User: How does a nanobody grip a site where greasy side chains lie among charged ones? The target is a DUF6894 domain-containing protein from Nitrobacteraceae.

Target sequence: MPKYHFEIVDGFRLEDPIGQDCSSDAQARDVAERMARQIAEDIQREDSARKVVVLDDHGGEVYKAQIDLAPEDDTPM

Starting nanobody: QVQLVESGGGLVQAGGSLRLSCAASGSVSSINYMGWYRQAPGKQRDFLAVIGSNGRTNYADSVKGRFTISRDNAKNTAYLQMNSLKVEDTAVYYCAAIVFTPDFNLYWGQGTQVTVSS

The predicted pose of the binder on its target:
């Protein structure tokens, strides 16, 4: 299974040195979105730079999940 | 599952020092990072400091130079040394543990009150 690393960028940068096996890029994106949602719920702060970055095992960026409360869930457009 | 228990909070005069401890139990080998946050009444929970299992640290600008995070891996305990305390540091201080694998989780302690008097 491919291995992915999930870095947290939230005023600081936390590397994920071990990583996780995911069956696909799509599964890794789902993991990152769940992480981002969990962080946003626990640490409520508005900052467009907050994100979870998905890296493949070669350090290539696969995806970025924004750490925020979804605008349409909390704020009417 | 990880349980966190903070201790070392209390009342201190401005300019004084306190050392907070956070003892982890349960699945402690799964913890990738331990950190400290604080929350004053009516405010958001603020990041203070974080330390990885490899000893690397990061600090919020507001506490850099005054607060030091450390970790005793044998005791599964993180410490926050707080020096030159100010009235503005009055808050409930929370320990956090960050686990990436097998599933991502944030774990929180119950919090310990720190009150800085002038």
């Amino acid at each position: 299974m491919p291995k992915y690393h999930f870095e947290i960028v939230d005023g600081f940068r936390l590397e994920d040195p071990i990583g996780q096996d995911c069956s696909s890029d799509a599964q890794a994106r789902d993991v990152a979105e769940r992480m981002a949602r969990q962080i946003a719920e626990d640490i409520q702060r508005e900052d467009s730079a907050r994100k979870v970055v998905v890296l493949d095992d070669h350090g290539g960026e696969v995806y970025k999940a924004q750490i925020d409360l979804a605008p349409e869930d909390d704020t009417p457009m | 599952q990880v349980q966190l228990v903070e201790s070392g909070g209390g009342l201190v005069q401005a300019g004084g020092s306190l050392r907070l401890s956070c003892a982890a139990s349960g699945s402690v080998s799964s913890i990738n990072y331990m950190g400290w946050y604080r929350q004053a009444p009516g405010k958001q929970r603020d990041f203070l400091a974080v330390i990885g299992s490899n000893g690397r640290t990061n600090y919020a600008d507001s506490v850099k130079g005054r607060f030091t995070i450390s970790r005793d891996n044998a005791k599964n305990t993180a410490y926050l040394q707080m020096n030159s305390l100010k009235v503005e540091d009055t808050a409930v201080y929370y320990c956090a543990a960050i686990v990436f694998t097998p599933d991502f989780n944030l774990y929180w302690g119950q919090g310990t009150q720190v009150t800085v008097s002038s």

Model: It has to cover nonpolar surface without stranding polar groups. Initially, the binder's CDR3 meets the target's strand residue Ile8 and helix residues Met35 and Ile39, while CDR1 and CDR2 meet a target loop bearing Phe12, Leu14 and Glu15. Numbering runs sequentially along each chain. All structures and changes in binding here are predictions, not measurements.

User: Taking each step against the best design so far, how does the binder swap Tyr33Arg/Asn58Ser/Asp103Ser change binding?

Model: It sharply erodes predicted binding. Tyr33 in CDR1 rested on the target's Leu14 and hydrogen-bonded to the Glu15 backbone, while Asn58 in CDR2 met Phe12. The variant has no reliable placement, so blame cannot be assigned.

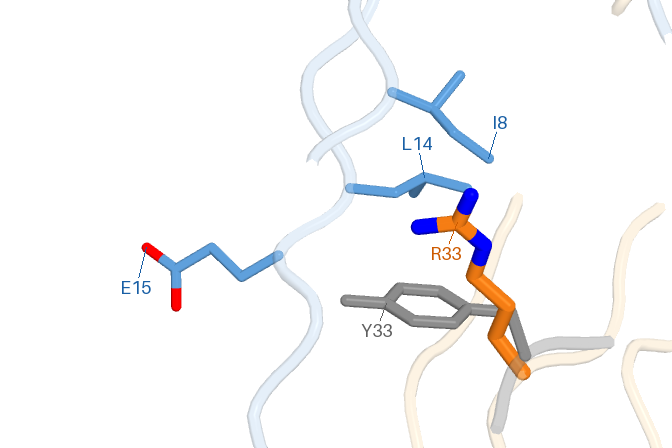
Tyr33Arg, overlaid on the earlier pose near Ile8, Leu14 and Glu15, with the old side chain gray, the new orange and target residues blue. The close-ups each come from a single predicted structure, whose polar contacts are dashed; some don't hold up in repeat predictions, and the text doesn't count them.

User: Would Tyr33Trp/Pro102Glu likely compromise the hold?

Model: Yes, the modelled hold weakens. Trp33 keeps tyrosine's contacts, the binder's Asn32 gains a hydrogen bond to the target's Asp16, and Glu102, like proline, only grazes the target's Gln20. These contacts don't explain the loss.

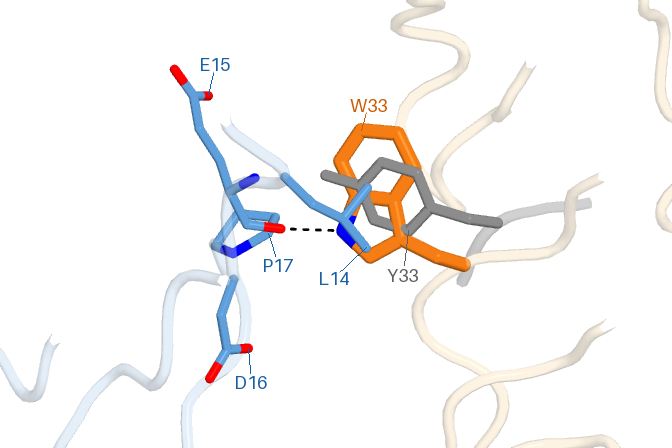
Tyr33Trp beside the target's Leu14, Glu15, Asp16 and Pro17.

User: Does Pro102Val/Leu106His impair binding?

Model: Yes, severely, in the prediction. Leu106 in CDR3 lay against the target's Asp42, and the new arrangement is uncertain. A polar ring may suit that helix poorly, or losing proline may loosen the binder's loop.

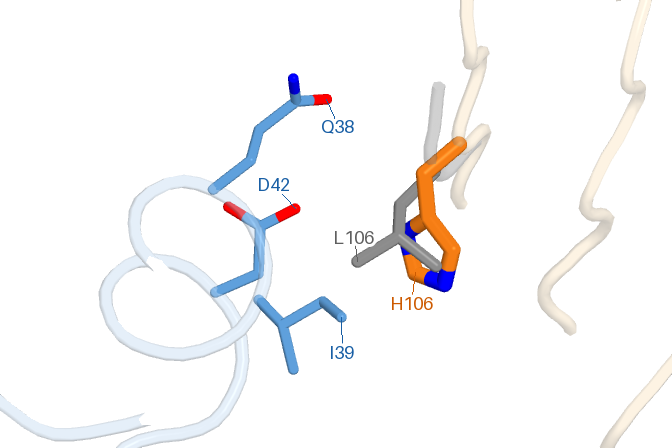
Leu106His, overlaid on the earlier pose near the target's Gln38, Ile39 and Asp42.

User: Would Val50Ile/Leu106Pro help or hurt?

Model: It is predicted to hurt badly, leaving no dependable pose. Val50 in CDR2 touched the target's Leu14, and Leu106 its Asp42. Proline could distort the CDR3 backbone, though the larger isoleucine may contribute.

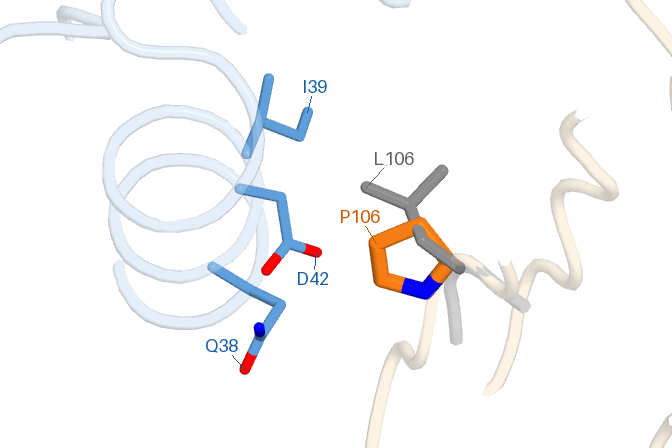
Leu106Pro near the target's Gln38, Ile39 and Asp42.

User: Does Phe100Tyr/Asn105Ser/Leu106Ile make it bind better?

Model: Yes, predicted binding goes up, and these CDR3 swaps carry forward. Tyr100 keeps the target's Asp16 and Met35 and reaches Phe6, giving up Ile8 and a backbone hydrogen bond to Gln20. Ile106 shifts from the target's Asp42 to Ile39, plausibly a better hydrophobic match. Ser105 has no lasting contact. No single swap can take the credit.

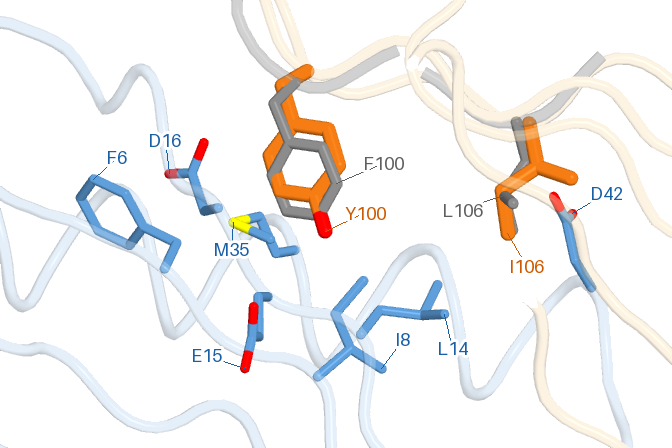
Phe100Tyr/Leu106Ile among the target's Phe6, Ile8, Asp16, Met35 and Asp42.

User: What does Tyr33Val/Thr101Leu/Phe104Leu do to binding?

Model: Computed binding falls steeply, and the pose becomes uncertain. In CDR3, Thr101 touched the target's Gln20, while Phe104 sat among Ile8, Met35, Gln38 and Ile39. Leucine may underfill that largely nonpolar patch, but Tyr33 is lost too.

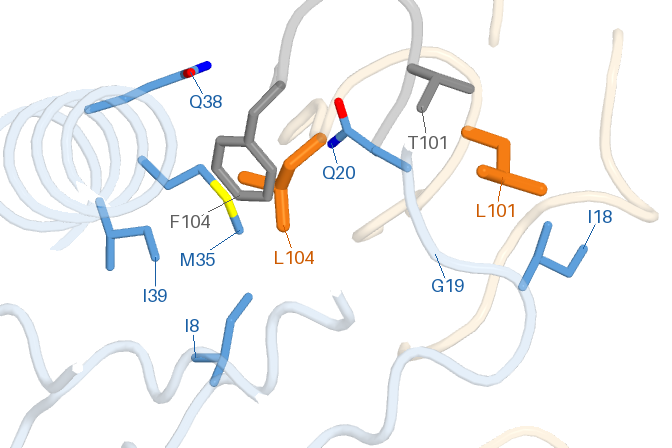
Phe104Leu/Thr101Leu near the target's Ile8, Gln20, Met35, Gln38 and Ile39.

User: Would Tyr33Leu alone loosen the hold?

Model: Yes, a large loss is expected, with no trustworthy placement. Leucine cannot reproduce tyrosine's side-chain hydrogen bond to the target's Glu15 backbone, and its shape may fit poorly beside Leu14 in this design.

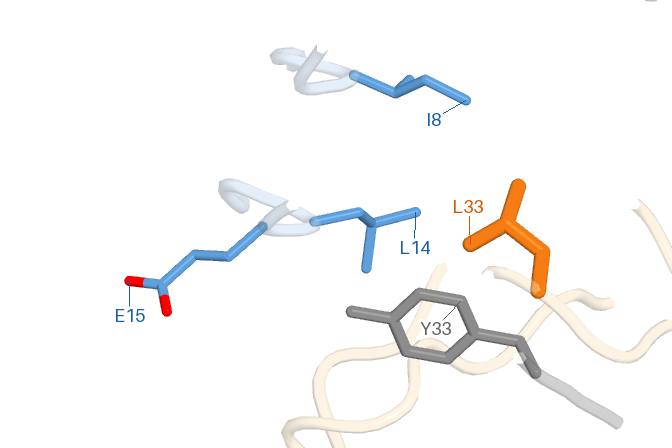
Tyr33Leu near the target's Ile8, Leu14 and Glu15.

User: Does Ile98Tyr impair binding?

Model: No, it improves predicted binding and is kept. Ile98 in CDR3 hardly reached the target's Leu14, whereas tyrosine lies against both Leu14 and Ile8. The larger ring probably fills spare hydrophobic space, outweighing Tyr100's lost contact with the target's Phe6.

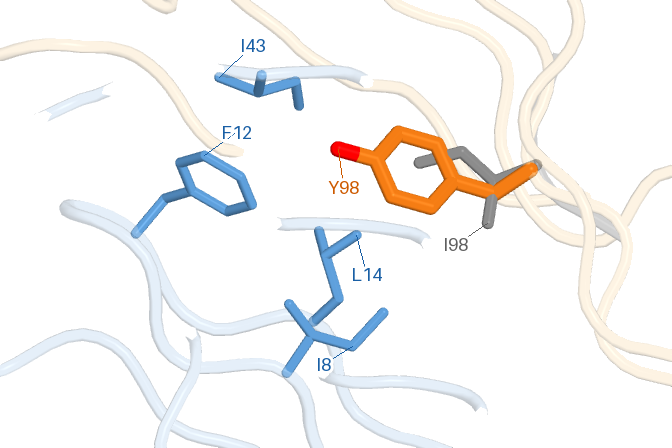
Ile98Tyr among the target's Ile8, Phe12, Leu14 and Ile43.

User: Would Tyr33His/Asn58Met/Ile106Tyr help or hurt?

Model: It hurts the modelled interaction greatly. His33 keeps the target's Leu14 but loses Glu15, including the hydrogen bond. Met58 leaves the target's Phe12 and only brushes Arg13, while Tyr106 still meets Ile39. A weaker grip on the target's loop may be responsible.

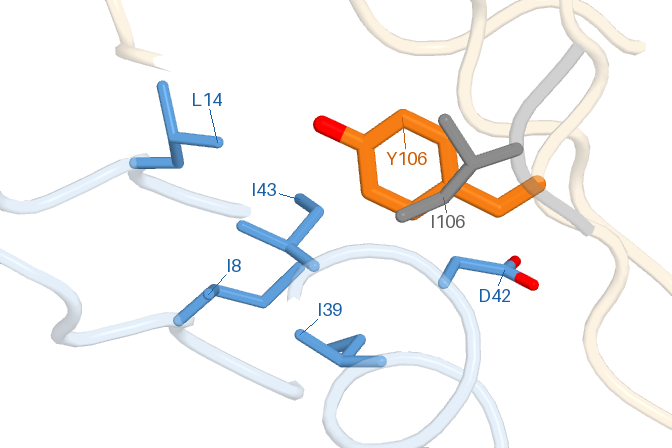
Ile106Tyr near the target's Ile39, Asp42 and Ile43.

User: Does Tyr33Gly/Ser105Asn make it bind better?

Model: Yes, predicted binding rises, and both swaps stay. Gly33 scarcely meets the target's Leu14, and Val50 loses that contact. But the target's Glu15 gains partners: the binder's Asn32 hydrogen-bonds to its backbone, Asn54 bonds to its side chain, and Arg56 lies against it. Removing the ring may let these neighbours settle in. The restored Asn105 just skims the target's Gln38, and its share is unknown.

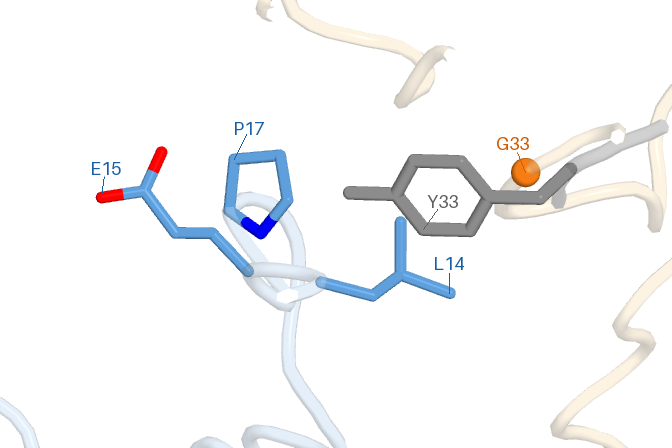
Tyr33Gly beside the target's Leu14, Glu15 and Pro17.

User: How does Asn32Thr/Asn58Leu/Tyr100Leu change binding?

Model: Predicted binding drops sharply, with no credible pose. By now Asn32, Asn58 and Tyr100 hydrogen-bond to the target's backbone at Glu15, Arg13 and Phe6, respectively. Leucine side chains cannot make such bonds and threonine is shorter than asparagine, so several anchors may go together.

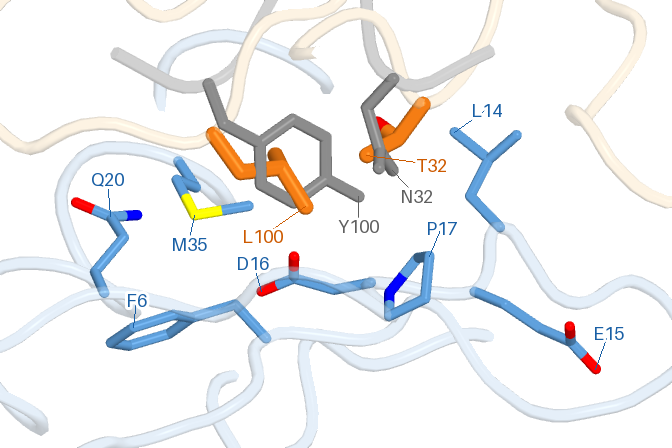
Tyr100Leu/Asn32Thr near the target's Phe6, Glu15, Asp16 and Met35.

User: Would reverting with Tyr100Phe/Ile106Leu compromise the hold?

Model: Yes, the computed hold weakens, despite new contacts with the target's Gln20, Arg34, Gln38 and Asp42. Phe100 lacks the hydroxyl and loses the target's Phe6, hydrogen bond included, while Asn58 stops leaning on its Arg13. Those contacts may matter more than the ones gained.

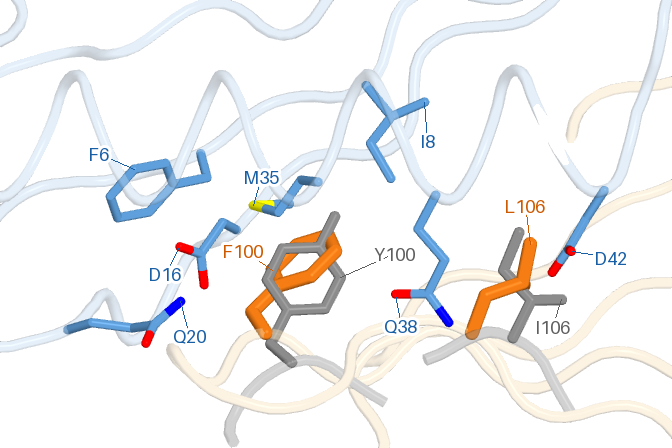
Tyr100Phe/Ile106Leu among the target's Phe6, Gln20, Met35, Gln38 and Asp42.

User: Does Ile106Met impair binding?

Model: Yes, predicted binding is impaired. Methionine reaches beyond the target's Ile39 to Asp42 and Ile43, and the binder's Trp108 gains a hydrogen bond to Asp42. Yet Asn58 again stops leaning on the target's Arg13. The longer, more flexible chain may shift the binder's seating.

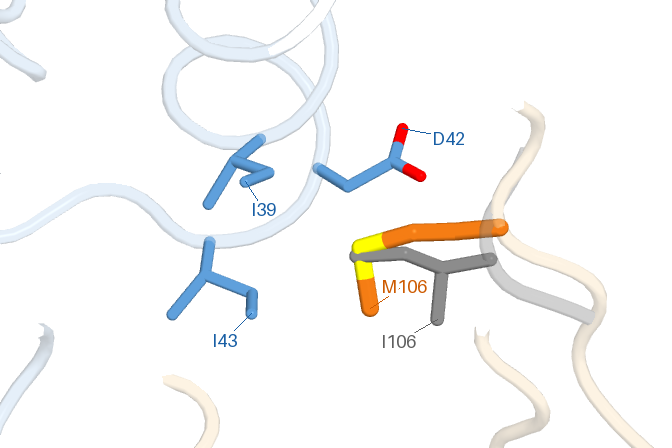
Ile106Met against the target's Ile39, Asp42 and Ile43.

User: Would Arg56Leu/Tyr98Arg/Thr101Asn help or hurt?

Model: It is expected to hurt a great deal, and the placement is unreliable. Leucine cannot keep Arg56's salt bridge to the target's Glu15, and Arg98 brings charge to where tyrosine covered Ile8 and Leu14. Either could be costly, as could altering Thr101 beside the target's Gln20.

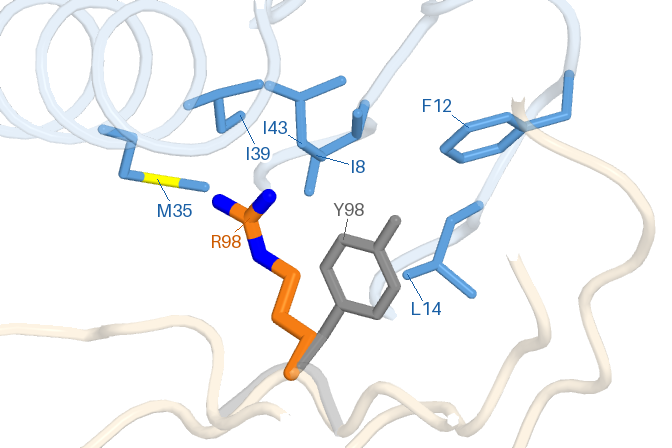
Tyr98Arg, overlaid on the earlier pose near the target's Ile8, Phe12, Leu14 and Ile39.

User: Does Asn58Tyr/Tyr100Asp/Phe104Leu make it bind better?

Model: No, predicted binding is far worse, with no settled pose. The rings that covered the target's Ile8 and Met35 are gone, and Asp100 may be repelled by its Asp16. Asn58's bond to the target's Arg13 backbone is also at risk.

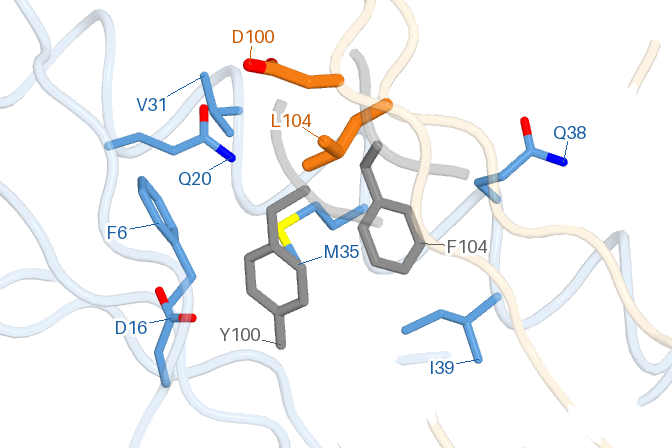
Phe104Leu/Tyr100Asp near the target's Phe6, Asp16, Met35 and Ile39.

User: What does Gly33Ile do to binding?

Model: It leaves predicted binding about as is, so glycine stays. Ile33 and Val50 now rest on the target's Leu14, but Asn32 and Asn58 lose their hydrogen bonds to the target's Glu15 and Arg13 backbone. Nonpolar gains seem to offset polar losses.

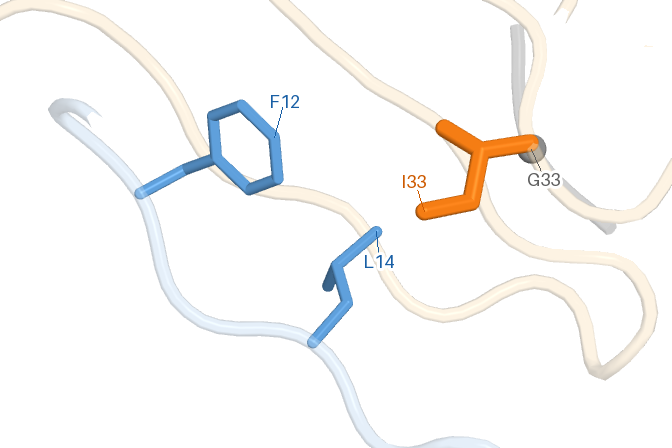
Gly33Ile near the target's Phe12 and Leu14.

User: Which design comes out best overall?

Model: The one carrying Tyr33Gly/Ile98Tyr/Phe100Tyr/Leu106Ile. It is predicted to bind far better than the start, with a confidently modelled interface.

Final sequence: QVQLVESGGGLVQAGGSLRLSCAASGSVSSINGMGWYRQAPGKQRDFLAVIGSNGRTNYADSVKGRFTISRDNAKNTAYLQMNSLKVEDTAVYYCAAYVYTPDFNIYWGQGTQVTVSS

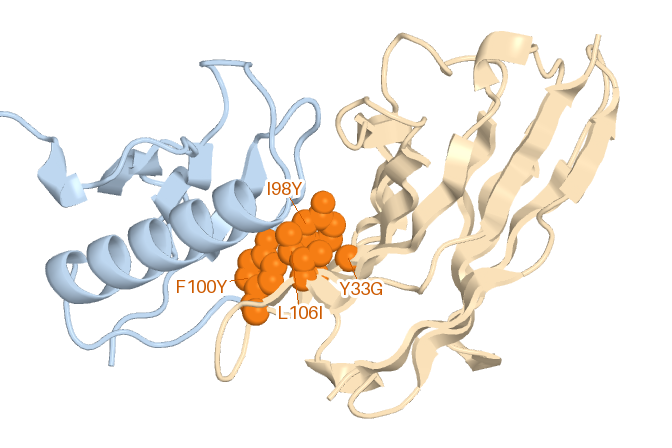
The whole final complex, with the target pale blue, the binder pale orange and side chains that differ from the start as orange spheres.

User: What does this target want from a binder?

Model: The predictions favor aromatic CDR3 side chains over its hydrophobic patch: Tyr98 on the target's Ile8 and Leu14, Tyr100 on Met35 with a hydrogen bond to the Phe6 backbone, and Phe104 among Ile8, Met35 and Ile39. Compact Ile106 suits the target's Ile39. From the framework, Phe47 covers the target's Phe12, and Tyr37 and Trp108 its Ile43.

The target's loop appears to prefer polar partners: the binder's Asn32, Asn54 and Arg56 around Glu15, and Asn58 at the Arg13 backbone. Binder position 33 seems to depend on context, since leucine fares badly in an earlier design, while glycine and isoleucine do about equally well later.

The predictions discourage methionine at binder position 106. They also argue against charge at 98 or 100, shrinking Phe104 and replacing the polar anchors, though those swaps appear only in combinations. Extra contacts alone do not ensure better predicted binding.